Nanobody design review: bacterial glutaredoxin

This site on bacterial glutaredoxin mixes nonpolar side chains with acidic and other polar groups across helices, strands and loops. A binder has to cover the greasy surface while compensating the polar groups for the water they lose.

Target sequence: MAKVVIYTVDYCPYCNKAKKLLKEKCIEFEDHDITANETEGRKQLGEMLGIEGRVSVPQIIINGKHIGGYTDLKALDESGKLDELFNSPTN

Starting nanobody (VHH) sequence: EVQLQASGGGLVQPGGSLRLSCAASGIISSILKTSWYRQAPGKQREVVATIYVTGRIYYQDSVEGRFTISRDMAKNTVYLQMNSLKPEDTAVYFCNAALLGRGFEDYWGQGTQVTVSS

Co-folded model of the target and the binder:
């Protein structure tokens, strides 16, 4: 089963949209809310992604592959590739 | 919650090679990065190489080109292939797993001794 990890802050509307999309697709995910340690969290995400400066949220990783943010997840879903990745329909 | 088992150290001559292994168990799905650190006698512990969950890699300047970090996702194991070893690489090597979530959490394995001498 594919593994989804999402990095979020609690005040971010696109973070909620990403989680809503995953829930509607019945896709399990781990929500790593970095709000309480946001400065360090964004720094670590930047190192992971090779980005200097402020790193946006959400950041979505599926099976260790960086998908991007909400708009990237939505595009993956609209192309049908999100369903293919999770072998829809589910058992 | 993450447990790390480091192994693969030993005694080698200059120019030799060793491969270190760091096997992870427990709740490993949330590991952001795995790093190898080393600590020589009388020195501060320093990062040697890091592999992020996305596959992005960092090397300390002194080891780049000689050391290779890699992972086997099926075995939940991160490796450090150490080639062209020098006496200055002599140290205890530690693996570290870091998680990013509500806080920043580090987990450490036991050290494994690497000794490079003629």
């Amino acid at each position: 089963m594919a593994k989804v990890v999402i990095y979020t802050v609690d005040y971010c509307p696109y973070c909620n949209k990403a989680k809503k999309l995953l829930k509607e697709k019945c896709i399990e995910f781990e929500d790593h809310d970095i709000t309480a340690n946001e400065t360090e969290g964004r720094k670590q995400l930047g190192e992971m992604l090779g980005i200097e400066g402020r790193v946006s949220v959400p950041q979505i990783i599926i099976n260790g592959k960086h998908i991007g943010g909400y708009t990237d997840l939505k595009a993956l879903d609209e192309s049908g590739k999100l369903d293919e990745l999770f072998n829809s329909p589910t058992n | 919650e993450v447990q790390l088992q480091a192994s693969g150290g030993g005694l080698v001559q200059p120019g030799g090679s060793l491969r270190l292994s760091c096997a992870a168990s427990g709740i490993i799905s949330s590991i952001l990065k795995t790093s190898w650190y080393r600590q020589a006698p009388g020195k501060q512990r320093e990062v040697v190489a890091t592999i992020y969950v996305t596959g992005r890699i960092y090397y300390q300047d002194s080891v780049e080109g000689r050391f290779t970090i890699s992972r086997d996702m099926a075995k939940n194991t991160v490796y450090l292939q150490m080639n062209s070893l020098k006496p200055e690489d002599t140290a205890v090597y530690f693996c570290n797993a870091a998680l990013l979530g509500r806080g920043f959490e580090d987990y450490w394995g036991q050290g494994t001794q690497v000794t490079v001498s003629s």

All structures and outcomes here are computed predictions, not laboratory measurements. Residues are numbered sequentially along each chain, not by an antibody scheme.

At the start, the binder's CDR1 loop hydrogen-bonds to target Glu30, His32 and Gln44, CDR2 lies against target Glu47 and Met48, and CDR3 reaches target Tyr7, Ile34 and Leu45. Each round mutates the best design so far.

1. Here Thr54Trp, in CDR2, sharply lowers predicted binding. The binder's threonine hydrogen-bonds to the backbone of target Met48 and rests against that residue and Ile61. The variant cannot be placed reliably, so its contacts are unknown, but the indole is plausibly too large for this space. Thr54 stays.

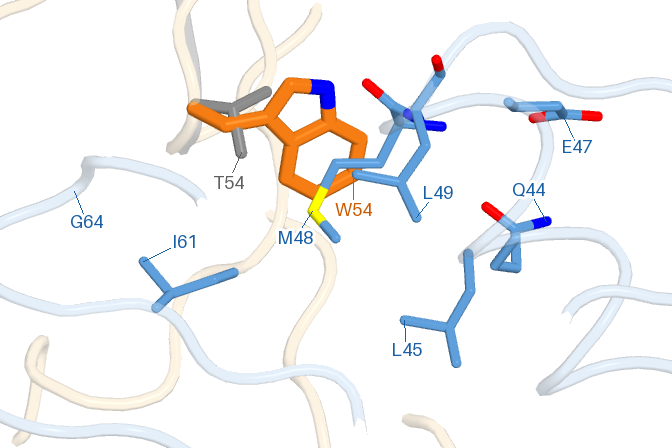
Thr54Trp laid onto the earlier pose near target Met48 and Ile61, with the old side chain gray, the new one orange and target residues blue. Throughout, dashed lines are the polar contacts of just the one model drawn; only those that persist from model to model count as bonds in the text.

2. Benchmarked against the starting design, the Ser29Arg and Arg102Ser variant ranks lower for predicted binding. Binder Ser29 touches target Lys3 and hydrogen-bonds to target Glu30, while binder Arg102 pairs backbone to backbone with target Asp33. No dependable pose emerges. An arginine beside the target's lysine could be repelled, but either mutation may be responsible.

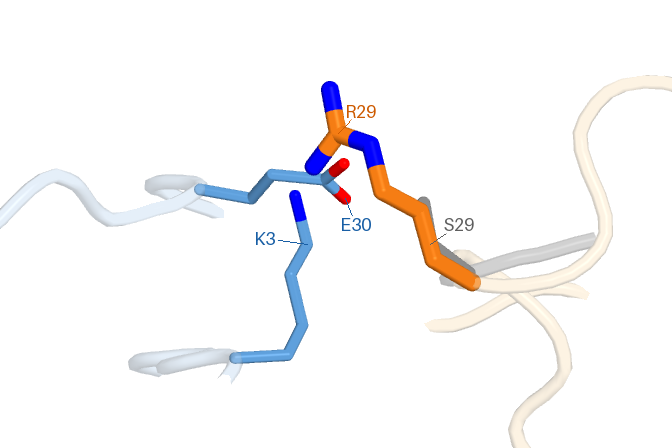
Ser29Arg laid onto the earlier pose beside target Lys3 and Glu30.

3. For Ser30Asp with Leu32Lys, both in CDR1, the computed result is a large loss of binding. Binder Ser30 hydrogen-bonds to target Glu30 and His32, and binder Leu32 leans on target Met48. The variant's placement is uncertain. Putting a charge against methionine may be costly, although the pair does not isolate that effect.

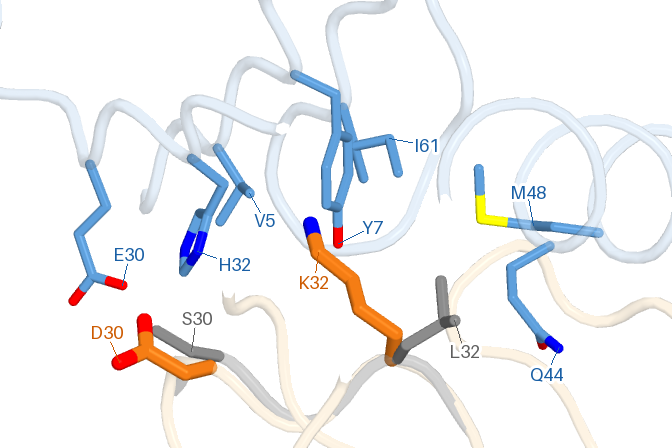
Ser30Asp and Leu32Lys laid onto the earlier pose near target Glu30, His32 and Met48.

4. Following Ser30Asp and Leu32Tyr, the complex shows improved predicted binding. Binder Asp30 keeps the hydrogen bond to target His32, though binder positions 29 and 30 both lose theirs to target Glu30. The tyrosine retains contact with target Met48, extends across Gln44 and Glu47, and hydrogen-bonds to the latter. A ring tipped with a hydroxyl seems to suit this partly polar helix. Both mutations carry forward.

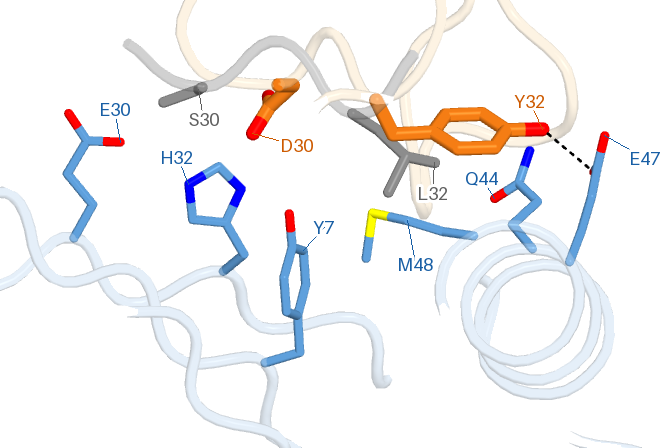
Ser30Asp and Leu32Tyr with target His32, Gln44, Glu47 and Met48.

5. The predicted effect of Leu100Phe with Gly103Arg, both in CDR3, is strongly detrimental. Binder Leu100 nestles among target Tyr7, Gly41, Gln44, Leu45 and Met48, whereas binder Gly103 only grazes target Asn37. The variant has no trustworthy pose. Crowding of the leucine's pocket is one possible cause, and the pair is dropped.

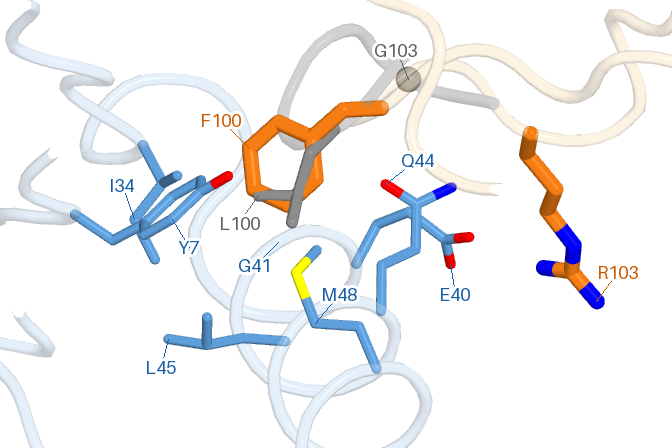
Leu100Phe and Gly103Arg with target Tyr7, Glu40, Gly41 and Leu45.

6. Here Tyr32Leu with Leu100Phe greatly lowers modelled binding. The pair removes the hydroxyl that can bond to target Glu47 and enlarges the side chain facing target Tyr7 and Leu45. New contacts cannot be assigned. Phenylalanine is common to this loss and the previous one, which casts suspicion on it.

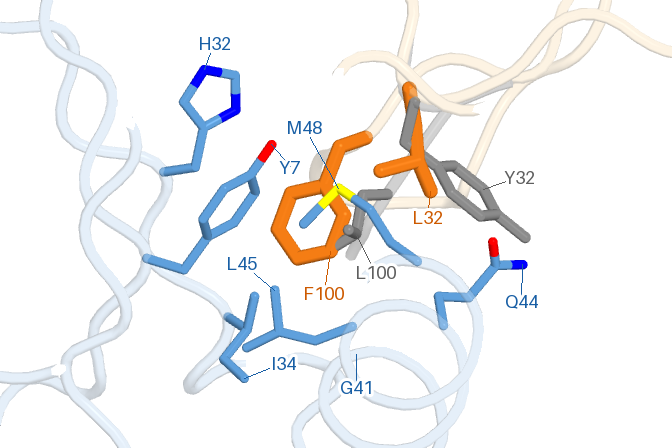
Tyr32Leu and Leu100Phe with target Tyr7, Gln44, Leu45 and Met48.

7. Against the best design so far, the Leu100Met and Gly101Pro variant ranks far lower for predicted binding. The backbone of binder Gly101 hydrogen-bonds to target Asn37 and Gln44. Proline lacks an amide hydrogen and restricts the loop, while methionine replaces the branched leucine with a more flexible chain. Either could explain the loss, and there is no reliable pose to inspect.

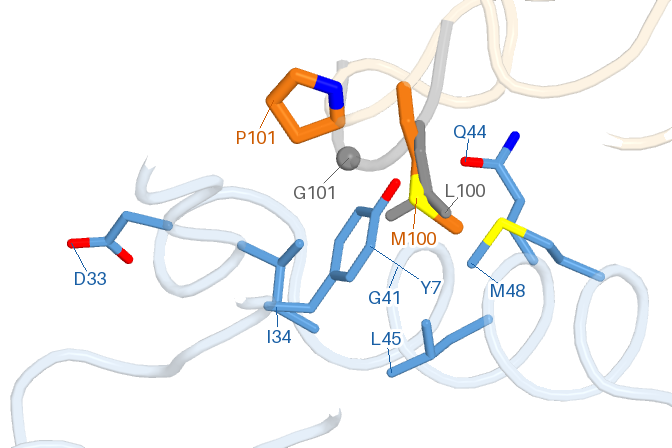
Leu100Met and Gly101Pro with target Tyr7, Ile34, Gln44 and Leu45.

8. For Tyr32His alone, the result is a large predicted loss of binding. The binder's tyrosine spans target Gln44, Glu47 and Met48, and the variant finds no clear placement. Histidine is shorter and more polar, so it may reproduce neither tyrosine's reach nor the nonpolar contact of the original leucine.

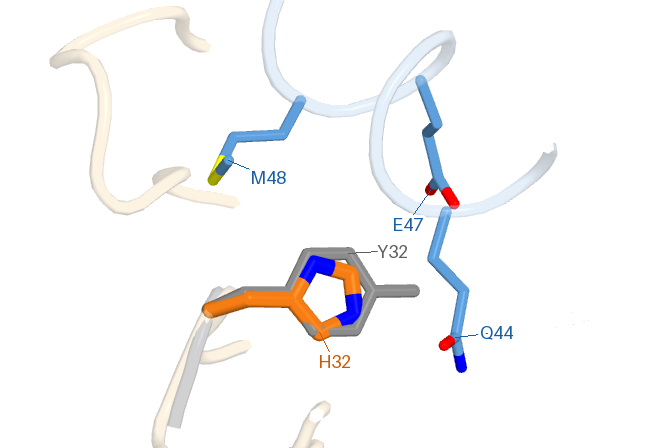
Tyr32His laid onto the earlier pose against target Gln44, Glu47 and Met48.

9. Following Tyr32Thr and Gly103Lys, the modelled complex shows severely impaired binding. Threonine is probably too short to cover target Gln44, Glu47 and Met48, and lysine adds bulk and charge near target Asn37. The pose is unresolved and the two effects cannot be separated.

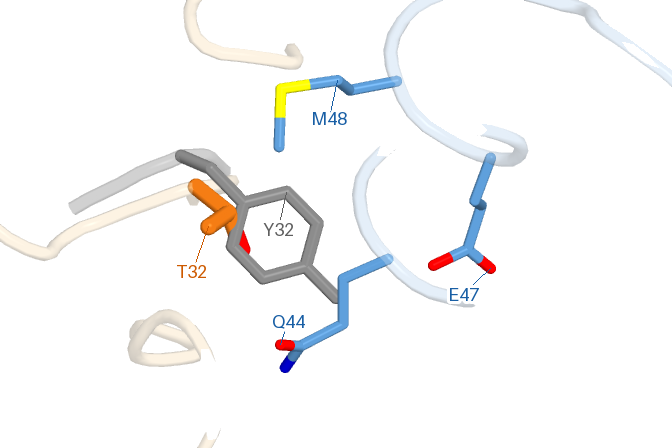
Tyr32Thr with target Gln44, Glu47 and Met48.

10. The effect of Leu100Phe alone on predicted binding is strongly detrimental. Leucine's fit among target Tyr7, Gly41 and Leu45 gives way to an uncertain pose, suggesting that the pocket accommodates a branched aliphatic group better than a broad, rigid ring. This mutation could account for rounds 5 and 6 without any harm from its partners.

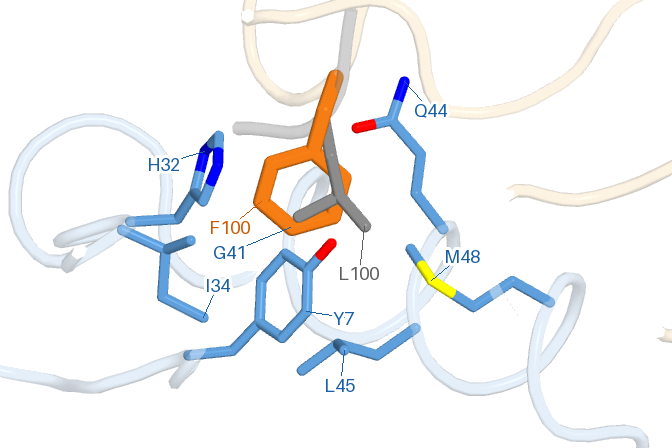
Leu100Phe with target Tyr7, Ile34, Gly41 and Leu45.

11. Here Asp30Ser keeps predicted binding about steady. The aspartate lies against target His32 and hydrogen-bonds to it, while serine only brushes it. Those contacts apparently add little, which points to the tyrosine as the source of the gain in round 4. The best design so far keeps Asp30.

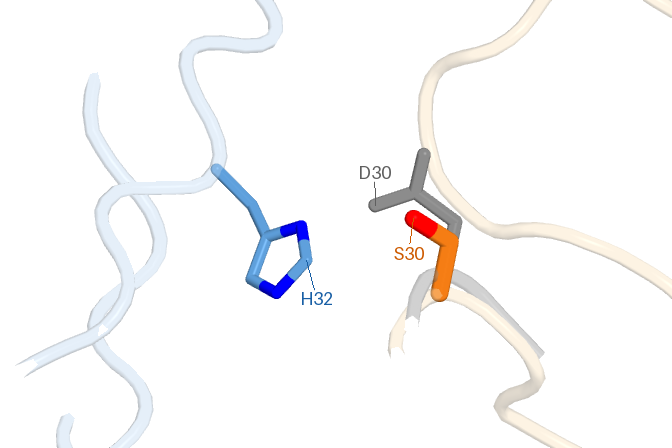
Asp30Ser beside target His32.

12. Benchmarked against the best design so far, the Asp30Ser and Thr54Val variant ranks higher for predicted binding. Valine gives up threonine's hydrogen bond to the target Met48 backbone but contacts target Met48, Leu49 and Ile61. Binder Ser30 bonds to target His32, and binder Ser29 regains target Glu30. Since Asp30Ser alone is neutral, valine likely supplies the gain by offering a nonpolar surface of about threonine's size. Both mutations are kept.

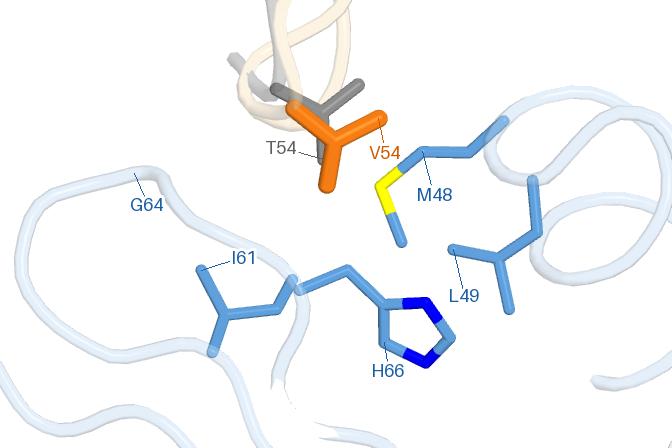
Thr54Val with target Met48, Leu49, Ile61 and His66.

13. For Tyr32Leu with Gly103Arg, the computed result is a gain in binding. Leucine keeps only the contact with target Gln44, and arginine, like glycine, hardly reaches target Asn37. Binder Lys33 trades its salt bridge with target Glu47 for a hydrogen bond to target Gln44, and binder Ser30 gains one to target Glu30. These shifts do not clearly explain the gain, and neither mutation can be credited alone. Both carry forward.

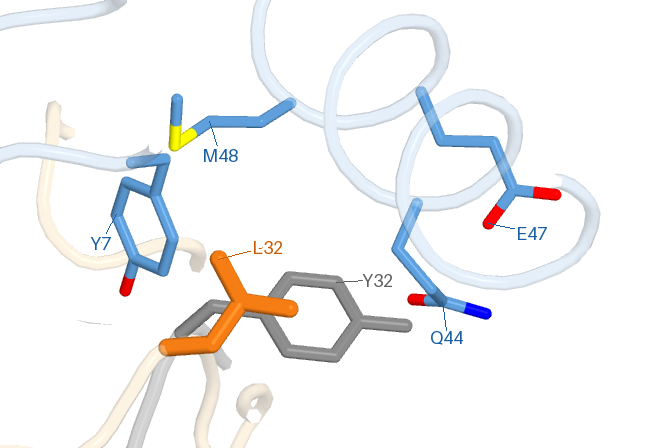
Tyr32Leu with target Tyr7, Gln44, Glu47 and Met48.

14. Following Tyr58Glu, in CDR2, predicted binding is greatly impaired. The tyrosine lies against target Glu47 and hydrogen-bonds to its backbone, whereas glutamate makes no lasting contact. It cannot normally donate that hydrogen bond, and its charge is probably unwelcome beside another carboxylate. The binder keeps Tyr58.

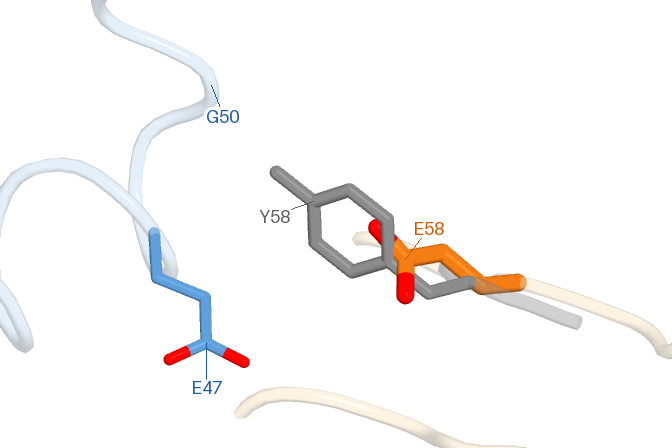
Tyr58Glu with target Glu47 and Gly50.

15. The effect of Val53Ile with Tyr58Glu on modelled binding is detrimental. Binder Val53 only skims target Met48, Ile61 and Gly64, and the longer isoleucine settles against Ile61. Binder Glu58 scarcely meets target Glu47. The loss is milder than with Tyr58Glu alone, suggesting partial compensation by isoleucine, but the pair is dropped.

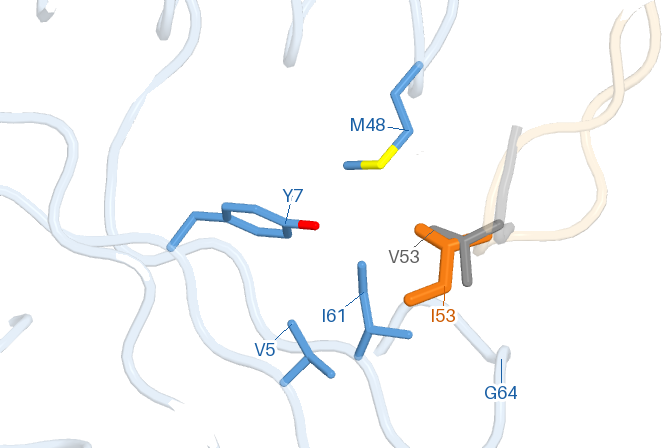
Val53Ile with target Val5, Tyr7, Met48, Ile61 and Gly64.

16. Here Val53Ile alone raises predicted binding. The extra methylene turns a glancing approach to target Ile61 into a packing contact, plausibly burying more nonpolar surface. Elsewhere, binder Ser30 gains a hydrogen bond to target Lys3, while binder Arg56 loses those to the backbone of target Met48 and Leu49. The mutation is kept.

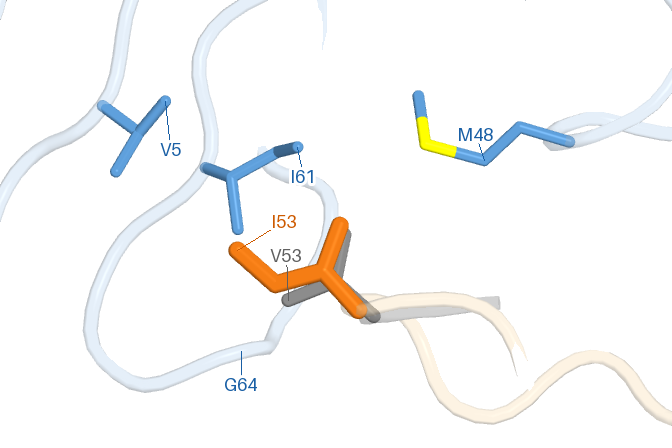
Val53Ile with target Val5, Met48, Ile61 and Gly64.

17. Against the best design so far, the Leu100Phe and Arg102Gly variant ranks far lower for predicted binding. The ring touches leucine's packing partners plus target His32 and Gln44, but the backbone hydrogen bonds from these binder positions to target His32 and Asp33 disappear. Broader contact apparently fails to compensate for disturbed backbone pairing.

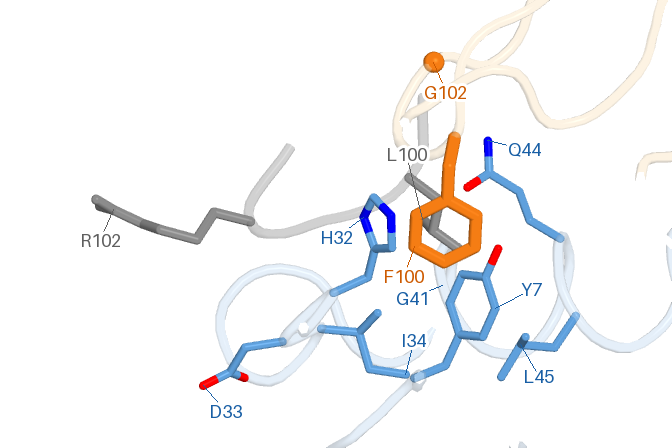
Leu100Phe and Arg102Gly with target Tyr7, His32, Asp33 and Gln44.

18. For Ala98Leu with Leu100Phe, the result is a predicted loss of binding. Binder Leu98 reaches target Gln44, where alanine has no stable contact, but binder Phe104 loses its hold on that residue. Binder Phe100 leaves target Tyr7 and Leu45 for Asn37 and Glu40, again suggesting a poor fit in the pocket. Neither mutation is kept.

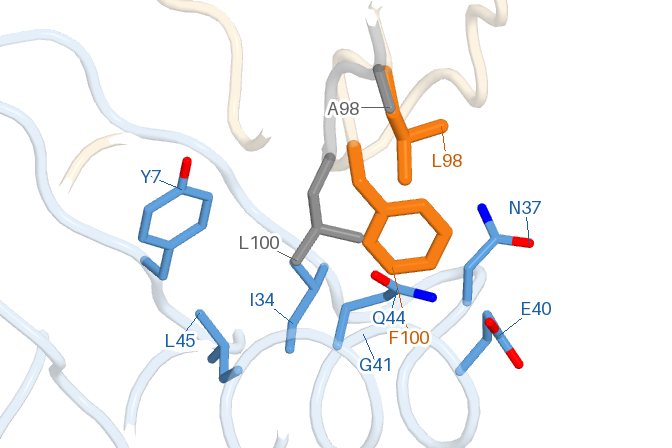
Ala98Leu and Leu100Phe with target Ile34, Asn37, Glu40 and Gln44.

19. Following Arg102Gly alone, the complex shows much weaker predicted binding. The backbone hydrogen bond with target Asp33 survives, and although binder Ser30 loses its bond to target Lys3, the contacts do not explain so large a drop. Glycine may loosen the loop, or arginine's charge may matter near the target's aspartate. Arginine stays.

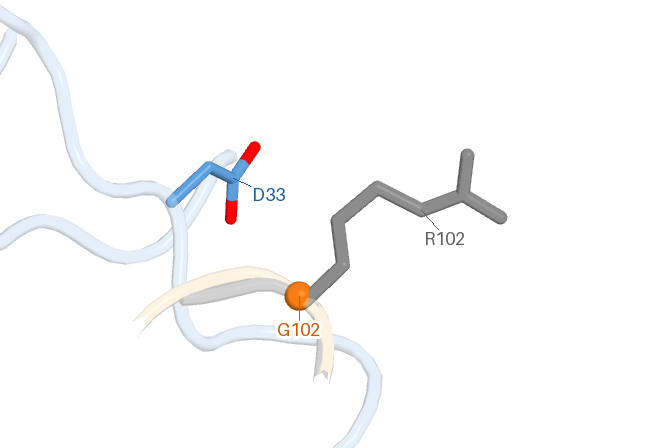
Arg102Gly beside target Asp33.

The best design overall comes from round 16. It differs from the start by Val53Ile, Thr54Val and Gly103Arg, ranks far higher for predicted binding, and has a confidently modelled interface.

Final sequence: EVQLQASGGGLVQPGGSLRLSCAASGIISSILKTSWYRQAPGKQREVVATIYIVGRIYYQDSVEGRFTISRDMAKNTVYLQMNSLKPEDTAVYFCNAALLGRRFEDYWGQGTQVTVSS

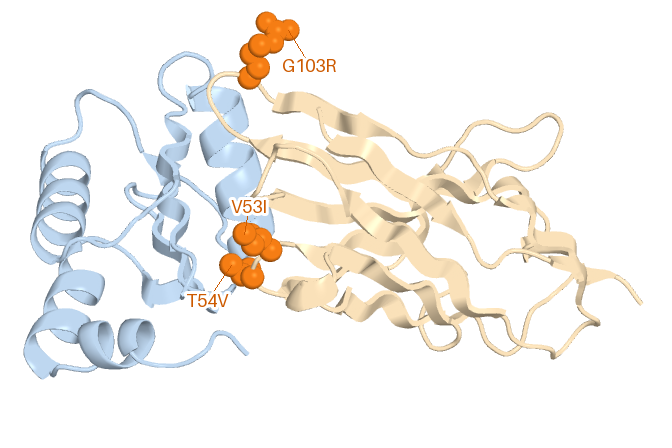
The final complex, with the target pale blue, the binder pale orange and the side chains that differ from the start as orange spheres.

The predictions favor moderately sized aliphatic side chains on this target's nonpolar patches. Binder Ile53 and Val54 together cover target Met48, Ile61 and His66, while binder Leu100 fits among target Tyr7, Ile34, Gly41 and Leu45. Binder position 32 accepts tyrosine or leucine, depending on the accompanying residues.

Around these patches, the favored design supplies hydrogen bonds: binder Tyr52 and Tyr58 to target Glu47, binder Lys33 to target Gln44, binder Ser30 to target Lys3 and Glu30, and the CDR3 backbone to target His32 and Asp33. Arginine is preferred to glycine at binder position 102, while the separate value of binder Arg103 is unknown.

On the binder, the predictions argue against tryptophan at 54, phenylalanine at 100, glutamate at 58 and histidine at 32. Lysine or threonine at 32 and proline at 101 also merit caution, though they lose only in combination with other mutations.